# Tuning a minibinder against a PadR domain

The site on this target, a PadR N-terminal domain-containing transcription regulator from Bacillota, poses a mixed chemical problem. Tyrosine, methionine and proline offer surfaces to bury, while neighboring lysines and an arginine need water or polar partners.

Target sequence: MDTIPLSYANFLILWVLQTPSHGYEIMKNITEKTKKNVTIGPATIYRSLSYYQENGYIDLISEMDNKKKYKLTASGKELLNKQIEFLTLLYDMTEQERK

Starting binder: MSKKNLSKKEREKELKKGLKKLNKMMDKFLKDLDKANAEDFDDLESRLQDIFEKIAKLEEKFGEDNEDIQKKQQKLLDLIELMDEKIKNN

The 90-residue binder lays its second and third helices across target Tyr24, Met27, Pro42 and Tyr46, flanked by salt bridges to target Lys28, Arg47 and Lys67. All structures and effects here come from computation rather than experiment. Each mutant is made from the running best and compared with it, and its mutations carry forward only if predicted affinity rises.

## 1. F52W/I55Y

With F52W/I55Y, predicted affinity falls sharply. Binder Trp52 meets the same target residues as Phe52, and Tyr55 still touches target Pro42, but binder Gln49 loses its hydrogen bonds to target Tyr24 and Tyr46. The added bulk may disturb how the helix sits.

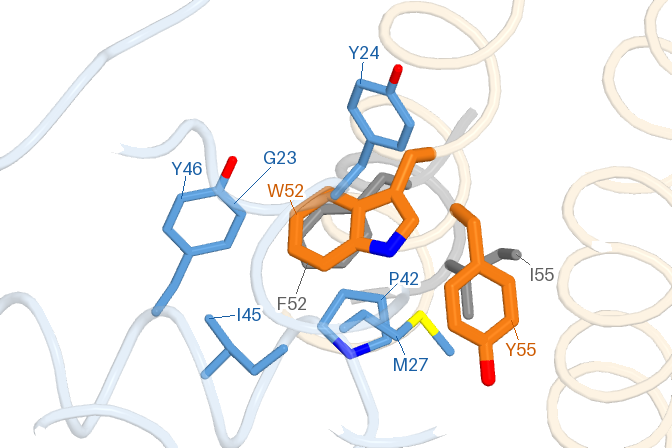
F52W/I55Y beside target Tyr24, Met27, Pro42 and Tyr46, with old side chains gray, new ones orange and target residues blue. The close-ups each come from a single predicted structure, whose polar contacts are dashed; the text follows the consensus of the predictions, so the two can differ.

## 2. Q49M/E81P

Predicted affinity falls with Q49M/E81P. Binder position 49 trades its hydrogen bonds for packing against target His22, Tyr24 and Lys67, while position 81 loses a glancing contact with target Lys36. Proline may also strain the third helix, though the effects cannot be separated.

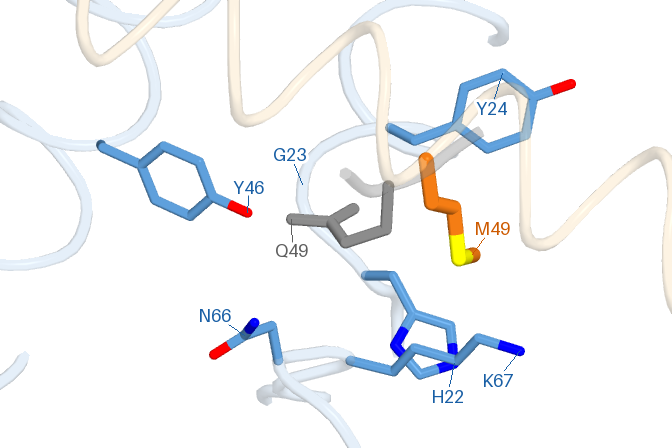
Q49M near target His22, Tyr24, Tyr46 and Lys67.

## 3. F52I/E60D

F52I/E60D brings a steep fall in predicted affinity, and the binder cannot be placed reliably. Its Phe52 had nestled among target Gly23, Tyr24, Met27, Pro42, Ile45 and Tyr46, whereas its Glu60 only grazed target Ala43. Losing the ring is the likelier cause.

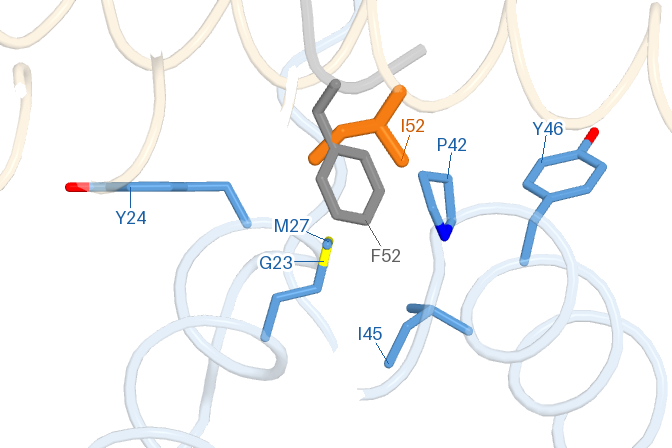
F52I among target Tyr24, Met27, Pro42 and Ile45.

## 4. F52L/A56Y

For F52L/A56Y, predicted affinity falls a long way, leaving the binding mode uncertain. Leucine may underfill the pocket of binder Phe52, and tyrosine may not fit where binder Ala56 sits against target Pro42, Ala43 and Tyr46.

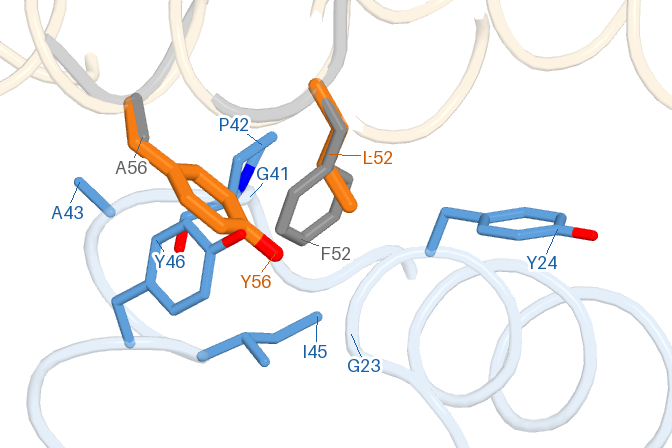
F52L/A56Y overlaid on the earlier pose, near target Pro42, Ala43 and Tyr46.

## 5. E59K/E60T/L77M

Predicted affinity falls heavily with E59K/E60T/L77M, and no dependable complex emerges. Binder Glu59 had accepted a hydrogen bond from the backbone of target Ala43, which a lysine side chain cannot do. Replacing binder Leu77 against target Met27, or the peripheral binder Glu60, could also contribute.

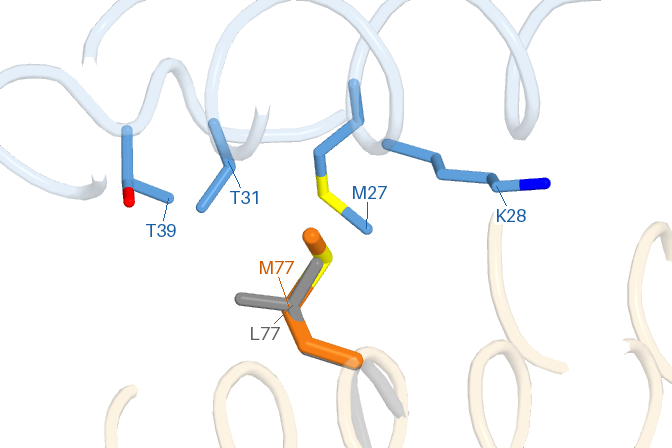
L77M overlaid on the earlier pose, near target Met27, Lys28 and Thr31.

## 6. Q49F/E59A

Q49F/E59A leaves predicted affinity about level. Binder Phe49 replaces hydrogen bonding with packing against target His22, Tyr24 and Lys67, while binder Ala59 gives up the bond to target Ala43. A gain and a loss may be cancelling.

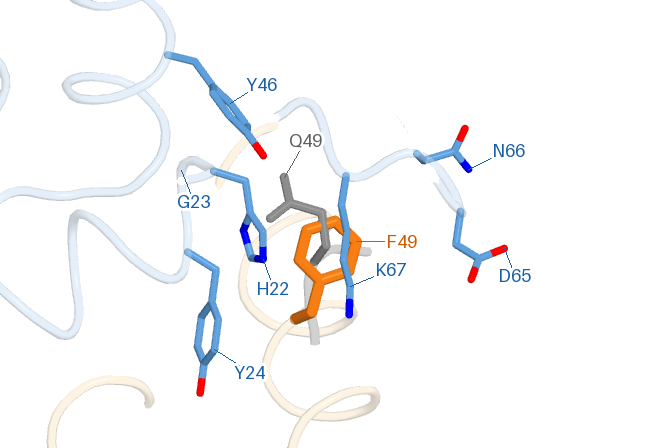
Q49F beside target His22, Tyr24 and Lys67.

## 7. Q49K/E64I

Predicted affinity hardly moves with Q49K/E64I. Binder Lys49 forms a salt bridge with target Glu25 in place of glutamine's hydrogen bonds. Binder Ile64 loses glutamate's links to target Thr44 and Arg47, so one charge pair may simply substitute for another.

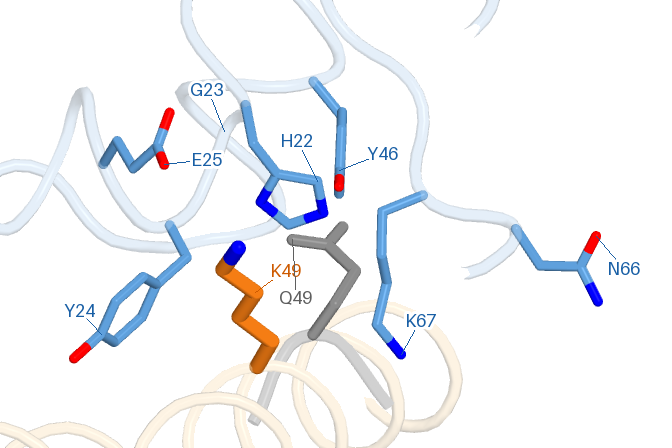
Q49K near target His22, Tyr24, Glu25 and Lys67.

## 8. E53D/L76F

With E53D/L76F, predicted affinity rises, making this mutant the running best. The shorter binder Asp53 keeps the hydrogen bond to target Tyr46, and binder Phe76 reaches target Tyr24 as well as Met27. Wider nonpolar coverage is a plausible reason, though neither mutation is tested alone.

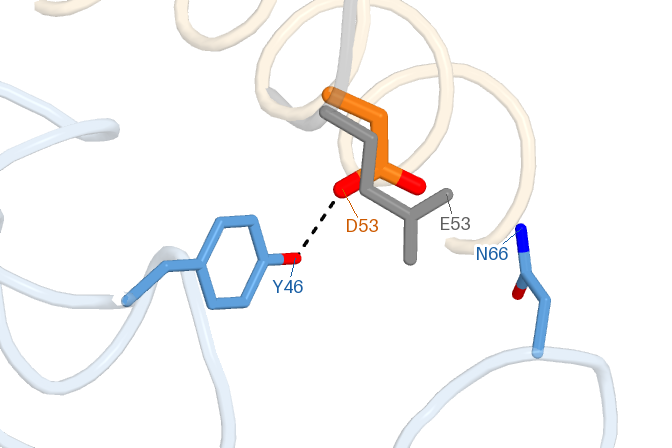
E53D beside target Tyr46 and Asn66.

## 9. E45Q/Q49F/Q73N

E45Q/Q49F/Q73N produces a rise in predicted affinity, and all three carry forward. Binder Gln45 exchanges a salt bridge to target Lys67 for hydrogen bonding and packing. Binder Phe49 loses the bond to target Tyr46 but adds contact with His22 and Lys67, while binder Asn73 stays on target Met27. Unlike mutant 6, this one pairs Phe49 with an intact Glu59, which may matter.

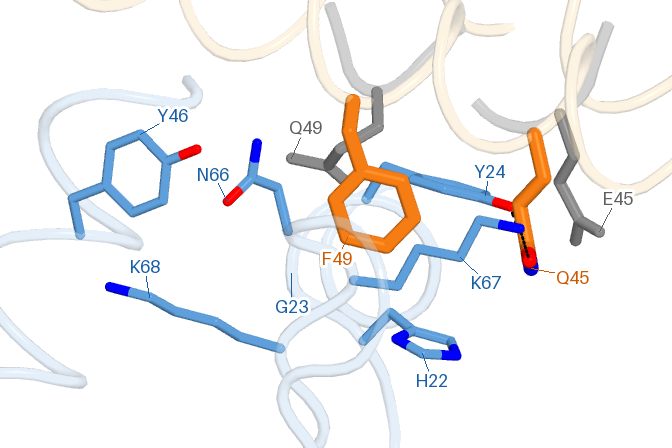
Q49F and E45Q near target His22, Tyr24, Asn66 and Lys67.

## 10. F52M/E59F

Predicted affinity falls steeply with F52M/E59F, and the model settles on no trustworthy arrangement. Flexible methionine replaces the binder's pocket-filling ring, and phenylalanine cannot keep glutamate's hydrogen bond to target Ala43. Either loss could be responsible.

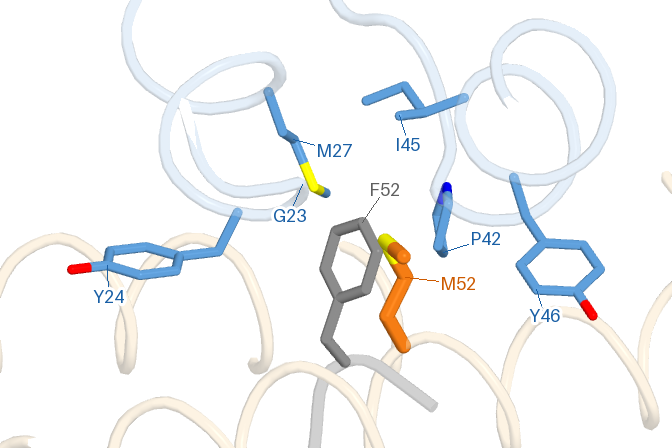
F52M among target Tyr24, Met27, Pro42 and Tyr46.

## 11. R47Q/Q74L

After R47Q/Q74L, predicted affinity is essentially unchanged. Binder position 47 makes no lasting target contact with either side chain, and binder Leu74 gains only a faint touch on target Thr39. Both seem too peripheral to matter much.

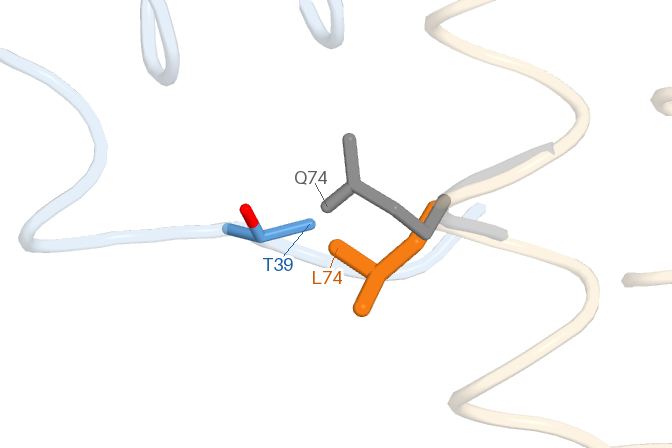
Q74L beside target Thr39.

## 12. N73F/I80F

N73F/I80F causes a large fall in predicted affinity. Binder position 73 moves from target Met27 to Gly41 and Pro42, and position 80 leaves target Tyr24 for Met27 and Thr31. The whole binder shifts, perhaps to accommodate the rings, and loses its hydrogen bonds to target Lys67.

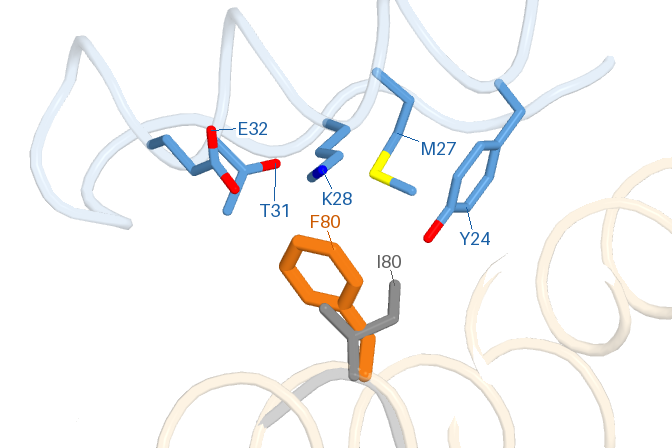
I80F near target Tyr24, Met27, Lys28 and Thr31, with the old binder overlaid on the new pose.

## 13. L48I/E60D

Predicted affinity rises with L48I/E60D, which becomes the running best. Binder Ile48 keeps leucine's contact with target Tyr24, now joined by binder Met83. Binder Asp60 forms a salt bridge with target Arg47 that glutamate lacked, a plausible source of the gain. This also suggests that F52I was the problem in mutant 3.

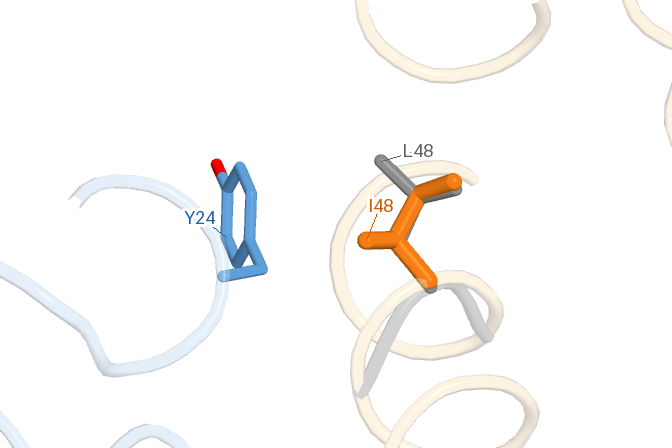
L48I beside target Tyr24.

## 14. S46Y/L77T

With S46Y/L77T, predicted affinity falls sharply and the binder's placement becomes uncertain. Its Leu77 had covered target Met27, Lys28 and Thr31, a patch that small, polar threonine probably fills poorly. Tyrosine may also crowd target Lys67, which binder Ser46 only brushed.

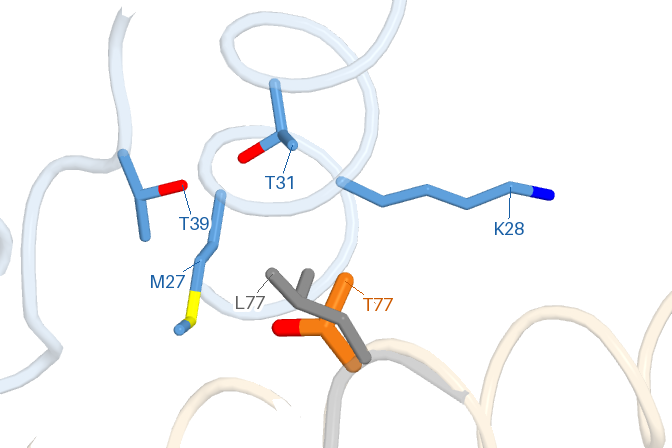
L77T overlaid on the earlier pose, near target Met27, Lys28 and Thr31.

## 15. I55V/A56M/F76W

A large fall in predicted affinity follows I55V/A56M/F76W, with no reliable complex to inspect. Valine trims a side chain that touched target Pro42, and tryptophan enlarges one against target Met27. As in mutant 4, a bigger replacement for binder Ala56 may hold the helix away.

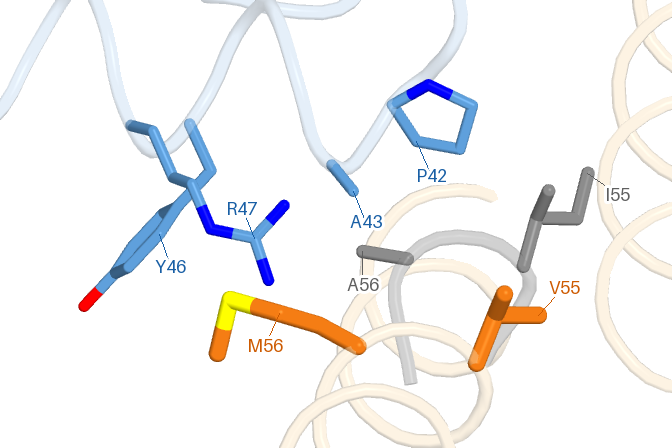
A56M and I55V near target Pro42, Ala43 and Tyr46.

## 16. M1S/E59T

For M1S/E59T, predicted affinity falls. Binder Thr59 still touches target Ala43 but loses the backbone hydrogen bond and the contact with target Gly41. Binder position 1 has no stable contact before or after, so E59T is the likelier cause.

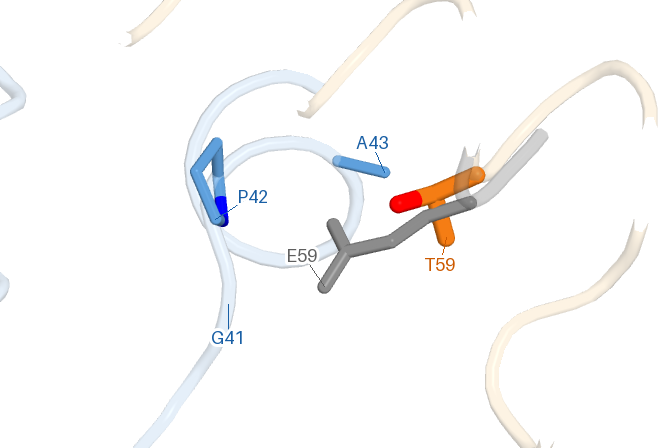
E59T beside target Gly41, Pro42 and Ala43.

## 17. F52L/E64A

Predicted affinity falls far with F52L/E64A, and the bound geometry is unresolved. Alanine cannot keep binder Glu64's bonds to target Thr44 and Arg47. Mutant 7 lost those at little net cost, however, which points toward the missing ring of binder Phe52.

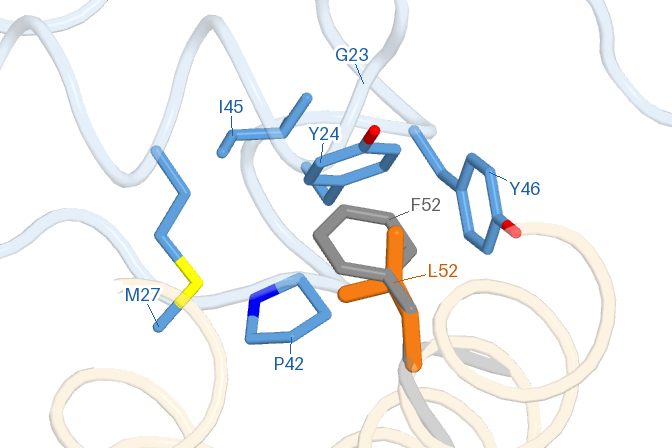
F52L overlaid on the earlier pose, among target Tyr24, Met27, Pro42 and Tyr46.

## What the target wants

The best design overall is mutant 13, carrying E45Q/L48I/Q49F/E53D/E60D/Q73N/L76F, with predicted affinity far above the start.

Final binder: MSKKNLSKKEREKELKKGLKKLNKMMDKFLKDLDKANAEDFDDLQSRIFDIFDKIAKLEDKFGEDNEDIQKKNQKFLDLIELMDEKIKNN

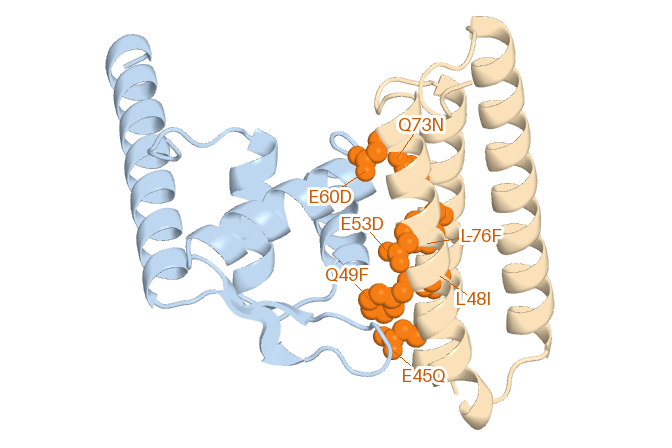
The final complex, with the target pale blue, the binder pale orange and side chains changed from the start as orange spheres.

The predictions favor a closely fitted nonpolar core. Binder Phe52 fills the pocket between target Tyr24, Met27, Pro42 and Tyr46, with a small Ala56 one turn along the binder helix. Around them, binder Ile48, Phe49 and Ile80 cover target Tyr24, while binder Phe76 and Leu77 cover target Met27.

At the rim, they favor acidic binder residues: Asp53 for target Tyr46, Glu59 for the backbone of target Ala43, and Asp60 and Glu64 for target Arg47. Neutral binder Gln45 can serve target Lys67.

They argue against replacing binder Phe52, enlarging Ala56, removing Glu59, making position 77 polar, adding rings at both 73 and 80, or putting proline in the third helix. Because every mutant combines mutations, each of these preferences remains an inference.